User: A phenylalanine on a strand of apolipoprotein D from Rotaria sp. Silwood1 lies surrounded by side chains of a 68-residue minibinder. What else forms this interface?

Target: MHWLLVVVGWFLLINQSIGCTPPSFSSLNVERNFNLHRFLGIWYEIKWYTTVNIPPSDVWTDYAQSFQLKHRFGQSLLVYGKARLQTAQECFSFGPWLVRANNGAKMIVEKEDLNSNTRLNRPYYVLKTDYKNYALTYTCISTNYNLNQPCTERNLHLFSRKTSLSWRYLGPLYNYIKNVLCIDQTQLTTIVFHPRTCFRSHYRNFGSSERHG

Starting binder: MKKNIEFKVKFYVYKDEDDDPVIKYEAKFGRFDVSYETSGDKKLNEETFKEARKKLLKMLKILEKRPL

This is the structural model for those sequences.
Amino acid sequence: MHWLLVVVGWFLLINQSIGCTPPSFSSLNVERNFNLHRFLGIWYEIKWYTTVNIPPSDVWTDYAQSFQLKHRFGQSLLVYGKARLQTAQECFSFGPWLVRANNGAKMIVEKEDLNSNTRLNRPYYVLKTDYKNYALTYTCISTNYNLNQPCTERNLHLFSRKTSLSWRYLGPLYNYIKNVLCIDQTQLTTIVFHPRTCFRSHYRNFGSSERHG
Amino acid sequence: MKKNIEFKVKFYVYKDEDDDPVIKYEAKFGRFDVSYETSGDKKLNEETFKEARKKLLKMLKILEKRPL
Repeated sequence: MHWLLVVVGWFLLINQSIGCTPPSFSSLNVERNFNLHRFLGIWYEIKWYTTVNIPPSDVWTDYAQSFQLKHRFGQSLLVYGKARLQTAQECFSFGPWLVRANNGAKMIVEKEDLNSNTRLNRPYYVLKTDYKNYALTYTCISTNYNLNQPCTERNLHLFSRKTSLSWRYLGPLYNYIKNVLCIDQTQLTTIVFHPRTCFRSHYRNFGSSERHG
Repeated sequence: MKKNIEFKVKFYVYKDEDDDPVIKYEAKFGRFDVSYETSGDKKLNEETFKEARKKLLKMLKILEKRPL
């Protein structure tokens, strides 16, 4: 009787390990009919995943990205980042990154420093967004990445327009992330947010104190 | 061959939109620009500059591990 229970348990574990391979970027569906102008502004990263080993003490708090047009009539973006270190009260500003959005939701990171001679060709895809509440973005940071192969060095950003996101949005997003990207929700890191965010009017925003995205 | 890498921290003193004094510390290293601001009431001395260098270097190291 007892040996039968052990065999059943092992059989179930073996069956559970089959069936999820991370997709190549060329095989991913992105947000359909992507509206770049509705995507602009501030996005707070409430959850994230990376394949890079990040010590817990290096996890940022209050992390957000701001997506702005580089030129009024263009499809190039300047993406600004702000975050706190866990041991600091100050908001750190970094970027901007130069991002091309001339192929809808299939964005490309071109530069991590505007003054650099080095150009990148890293995919930065908007997989899902409702523009008003959430956005799910996915990028490959591997050197010389081939879009037809699975990405081995990858980042996932689960953004919200606010510093929190209702389970109504999170539940379906967690299911998508698990089934399509092979990332369990327990592998996501939660970003802690303090009452004073880094893109608020009391922190310097170059050019204006009351900008809204 | 091992080469020495220069790590420069710049600071700027100015007034913000509310006419409050601000000190901005900024560093550029490799492919990243990082800055942060403090109250302009803080003293500019060796200790505060050493603290700024530590913070900026830590942020740059994190960005190298986790780029956009």

Reply: That residue is the target's Phe92. The binder's third strand pairs with the backbone of target Ser93 and Gly95, while its helix covers target Trp60, Phe92, Phe94 and Trp97. Every structure and binding effect here is computed, not measured.

User: The first round makes K24H and M59Y. Binder Lys24, in the second strand, has no lasting target contact, while Met59 in the helix touches target Trp60, Leu85, Phe92 and Phe94. What happens?

Reply: The pair is expected to help, and both changes carry forward. His24 finds no steady partner, and Tyr59 rests on target Leu85 and Phe92. The binder shifts, losing salt bridges to target Glu112 and Asp113 but bringing its Phe29 onto target Leu114 and its Phe32 onto target Phe94 and Gly95. That nonpolar packing may explain the gain, though neither change can be credited alone.

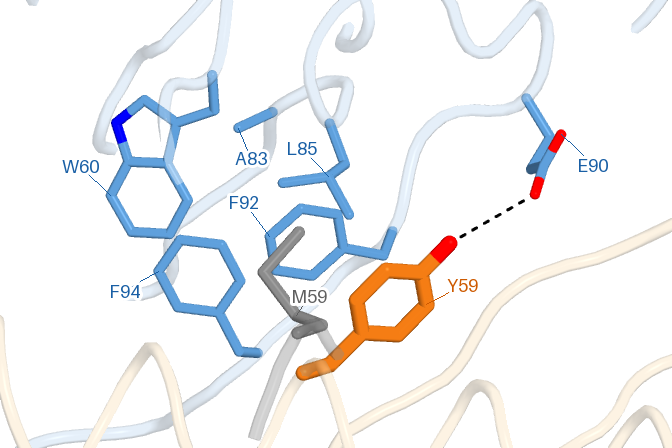
M59Y, with the old side chain gray, the new one orange, and target residues including Leu85 and Phe92 blue. In every panel, a dashed line is a polar contact in that particular model; the discussion ignores those that don't recur across predictions.

User: Next come K10N and L68H. Binder Lys10, in the first strand, has no regular partner; terminal Leu68 nestles among target Val79, Trp97, Val109 and Tyr124.

Reply: Compared with the best design so far, this is expected to hurt greatly. Asn10 stays unengaged, His68 lies against target Trp60, Phe94 and Trp97, and the binder's new Phe29 and Phe32 contacts vanish. Histidine is probably too polar for leucine's pocket.

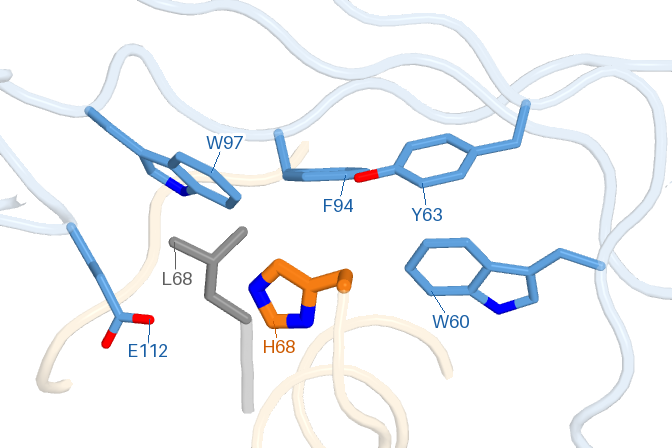
L68H near target Trp60, Phe94 and Trp97, with the old binder laid onto the new pose.

User: What about K10A with K55D? Binder Lys10 is free of steady contacts, and Lys55 in the helix forms a salt bridge with target Glu90.

Reply: They are expected to hurt badly. No reliable pose emerges, so new contacts cannot be read, but aspartate would plausibly repel the glutamate that lysine attracts.

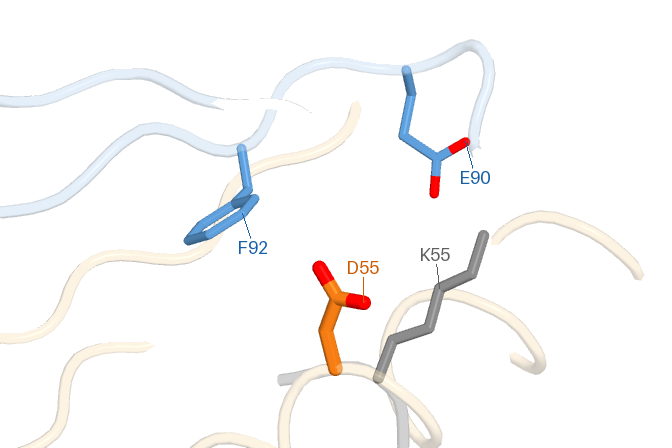
K55D beside target Glu90 and Phe92, with the variant laid onto the earlier pose.

User: And D33L alone? In the binder's third strand, Asp33 hydrogen-bonds to target Gly95, backbone to backbone.

Reply: This change is expected to hurt severely. Leu33 keeps the bond, yet the binder moves and loses the packing Phe29 and Phe32 gained in the first round. The local contacts don't explain why.

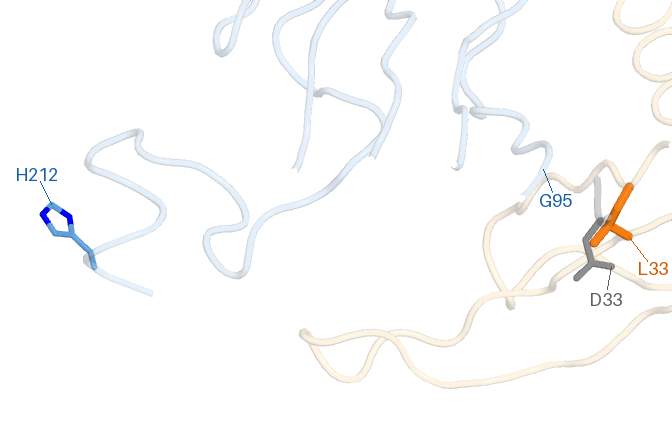
D33L with target Gly95 and His212.

User: Now Y14F and Y36F. Binder Tyr14, in the first strand, has no stable contact; Tyr36, in the third, leans on target Glu90 and Phe92.

Reply: Removing both hydroxyls is expected to hurt a great deal. Phe36 keeps the same neighbours and Phe14 grazes target Gly207, but the pose slips and the first round's added packing goes. Which hydroxyl matters is unclear.

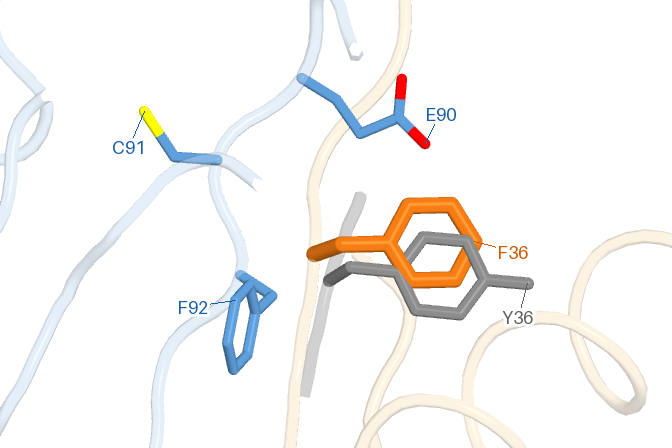
Y36F against target Glu90, Cys91 and Phe92.

User: Suppose Y36F comes with Y59M instead. Both binder tyrosines touch target Phe92, with Tyr36 also on target Glu90 and Tyr59 on target Leu85.

Reply: That too is expected to hurt heavily. Phe36 holds its contacts and Met59 regains target Trp60, while the binder slides back toward its starting arrangement. Tyr59 may support the newer pose, but Y36F appears in both this round and the previous one and could be responsible.

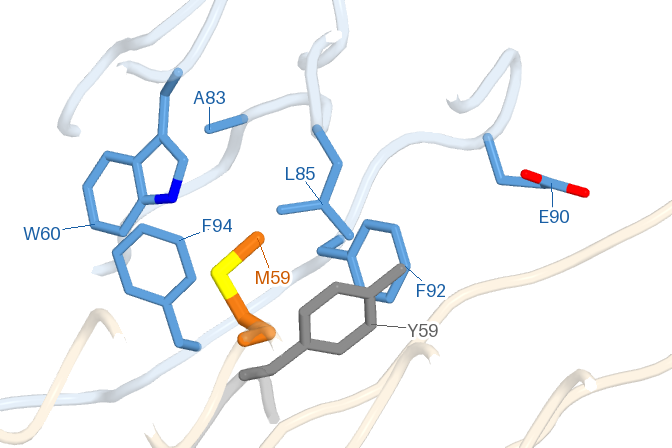
Y59M among target Trp60, Leu85, Phe92 and Phe94.

User: How does S35T fare? Binder Ser35, in the third strand, pairs with the backbone of target Ser93.

Reply: It is expected to make little difference, so serine stays. Thr35 makes the same backbone bond, which presumably is indifferent to an extra methyl group.

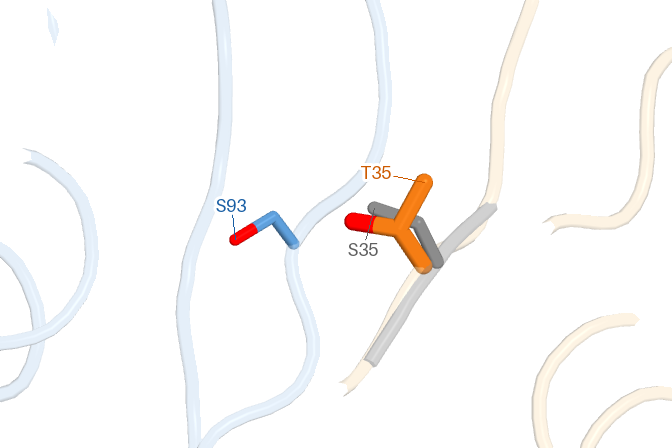
S35T opposite target Ser93.

User: Take H24K with N45D. Neither binder His24 nor the loop residue Asn45 consistently touches the target.

Reply: Together they are expected to hurt sharply, and the binder has no dependable placement. Contacts offer no explanation, and the two changes cannot be separated.

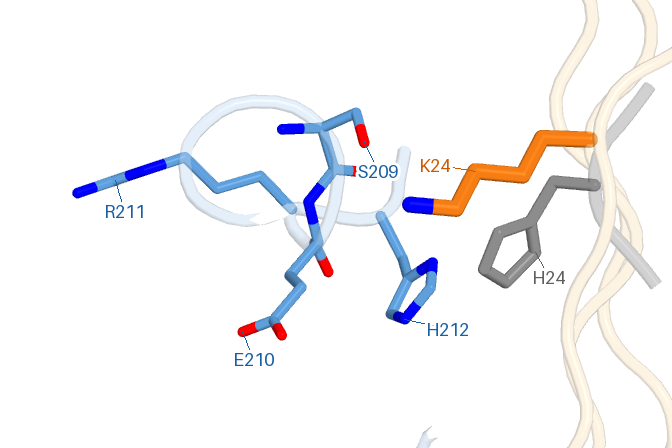
H24K near target Glu210, Arg211 and His212, with the variant laid onto the earlier pose.

User: What does K55F do, given binder Lys55's salt bridge to target Glu90?

Reply: By itself it is expected to hurt greatly, again leaving no trustworthy pose. Neither phenylalanine nor aspartate can pair with glutamate, which suggests that this position needs its positive charge.

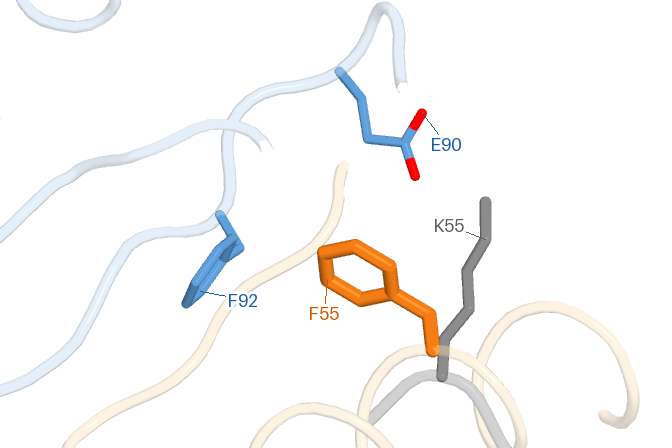
K55F beside target Glu90 and Phe92, with the variant laid onto the earlier pose.

User: Consider F32Y and R66F. Binder Phe32, in the third strand, covers target Phe94 through Trp97; Arg66, in the tail loop, touches target Trp48, Ile54 and Trp60.

Reply: The combination is expected to hurt badly. In a shifted pose, Tyr32 keeps target Trp97 and hydrogen-bonds to the backbone of target Glu112, while Phe66 sits on target Val52 and Ile54. Both give up aromatic neighbours, so either could be the cause.

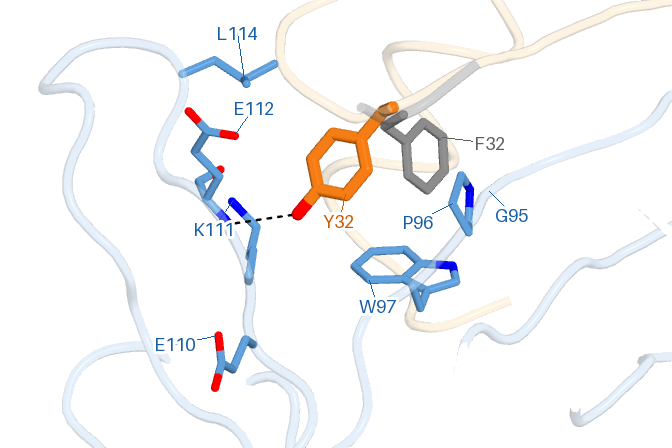
F32Y near target Gly95, Pro96, Trp97 and Glu112.

User: And L68Q? Binder Leu68 occupies the pocket of target Val79, Trp97, Val109 and Tyr124.

Reply: Glutamine is expected to hurt severely. It hydrogen-bonds to target Tyr63 and lies on target Phe94 and Trp97 as the binder moves. Like histidine, it leaves the valines behind, suggesting that a nonpolar side chain anchors the tail.

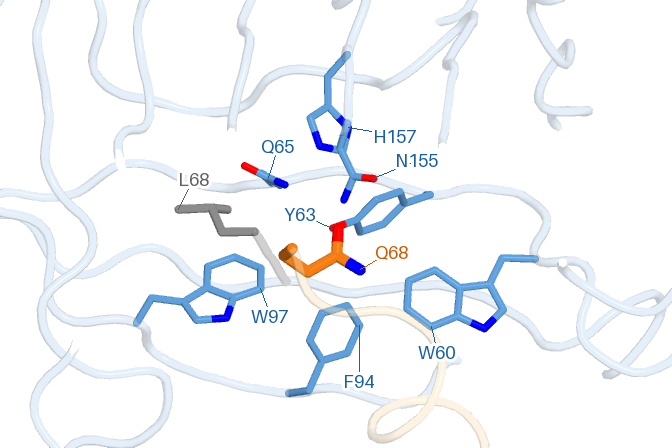
L68Q with target Tyr63, Phe94 and Trp97.

User: What of E17Y? Glu17 is in a binder loop with no persistent target contact.

Reply: The expected effect is neutral, and the change is not kept. Tyr17 only brushes target Arg204, probably too lightly to matter.

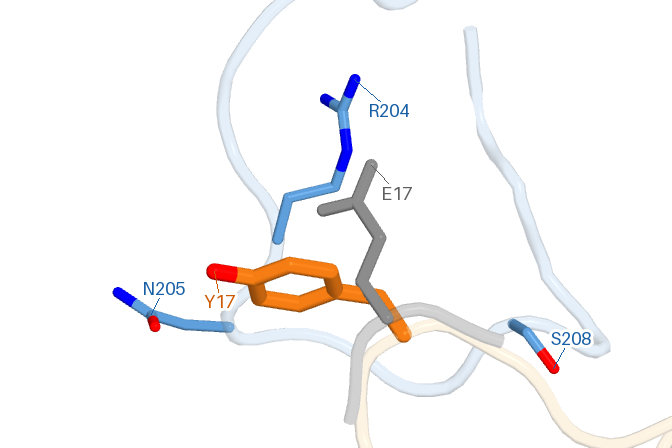
E17Y near target Arg204, Asn205 and Ser208.

User: This round pairs I5L with D33L. Binder Ile5, in a loop, just reaches target Asn115, and Asp33 has its backbone bond to target Gly95.

Reply: These are expected to hurt a great deal. Leu5 has no steady contact, and Leu33 keeps the bond while binder Phe29 and Phe32 again lose packing. That mirrors D33L alone, which may be enough to account for it.

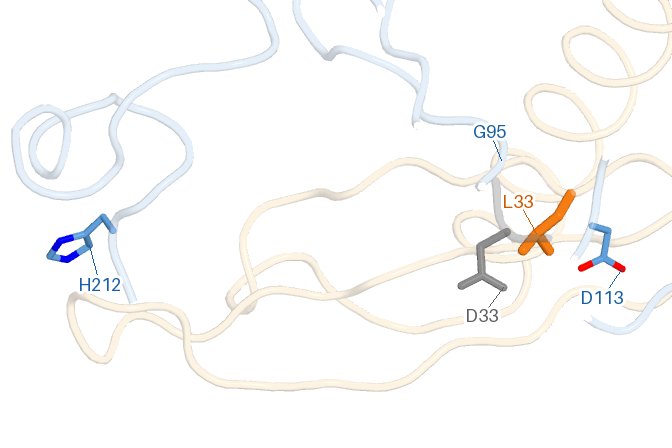
D33L with target Gly95, Asp113 and His212.

User: How about R66H? Binder Arg66 rests against target Trp48, Ile54 and Trp60.

Reply: It is expected to help, and it joins the best design so far. His66 hydrogen-bonds to target Glu45 and Tyr63 and fits among target Trp48, Trp60, Tyr63 and His157. Elsewhere, binder Ile5 settles onto target Glu112, Asn117 and Thr118, while binder Leu60 leaves target Leu114. A compact polar ring seems to suit this aromatic hollow, offering hydrogen bonds that phenylalanine cannot.

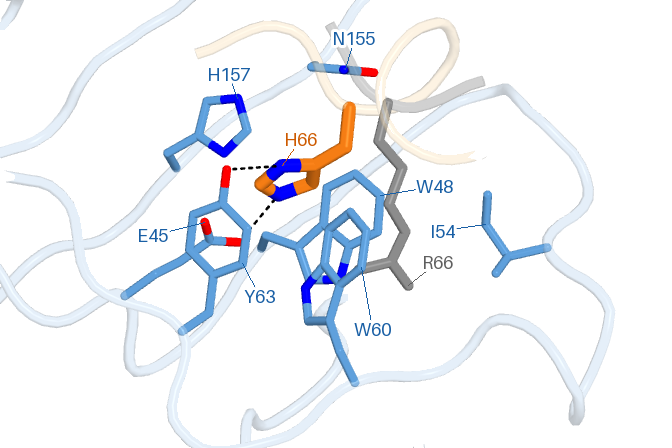
R66H among target Glu45, Trp48, Trp60, Tyr63 and His157.

User: And E64V? Binder Glu64, in the helix, forms a salt bridge with target Lys111, touches target Asp113 and Leu114, and hydrogen-bonds to the latter's backbone.

Reply: Valine is expected to hurt, so glutamate stays. Val64 retains only target Leu114, the pose shifts, and binder Ile5 loses its new contacts. The salt bridge and hydrogen bond apparently outweigh any repulsion from target Asp113.

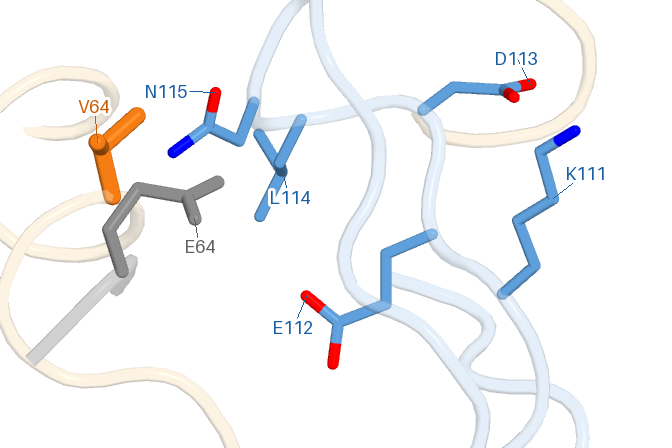
E64V beside target Lys111, Asp113 and Leu114.

User: Which design is best overall, and what does this target want?

Reply: The best carries K24H, M59Y and R66H, which together are expected to help greatly relative to the start.

Final binder: MKKNIEFKVKFYVYKDEDDDPVIHYEAKFGRFDVSYETSGDKKLNEETFKEARKKLLKYLKILEKHPL

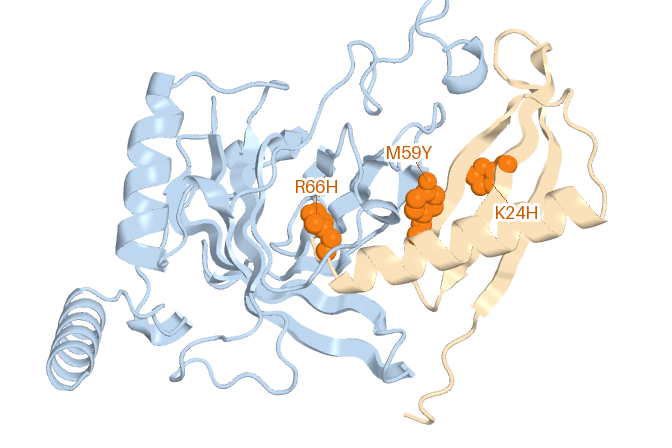
The final complex, with the target pale blue, the binder pale orange and side chains that differ from the start as orange spheres.

The predictions favor a binder strand whose positions 33 and 35 pair with target Gly95 and Ser93, with aspartate at 33 and serine or threonine at 35. Around it they favor aromatic packing: binder Phe29 on target Leu114, Phe32 over target Phe94 through Trp97, and Tyr36 and Tyr59 on target Phe92, although no round isolates any of these rings.

In the binder's helix, they favor complementary charges, with Lys55 facing target Glu90 and Glu64 facing target Lys111. In its tail, they favor histidine at 66, bonding to target Glu45 and Tyr63, and nonpolar leucine at 68. They argue against polar residues at 68, leucine at 33, and giving up either of those salt bridges.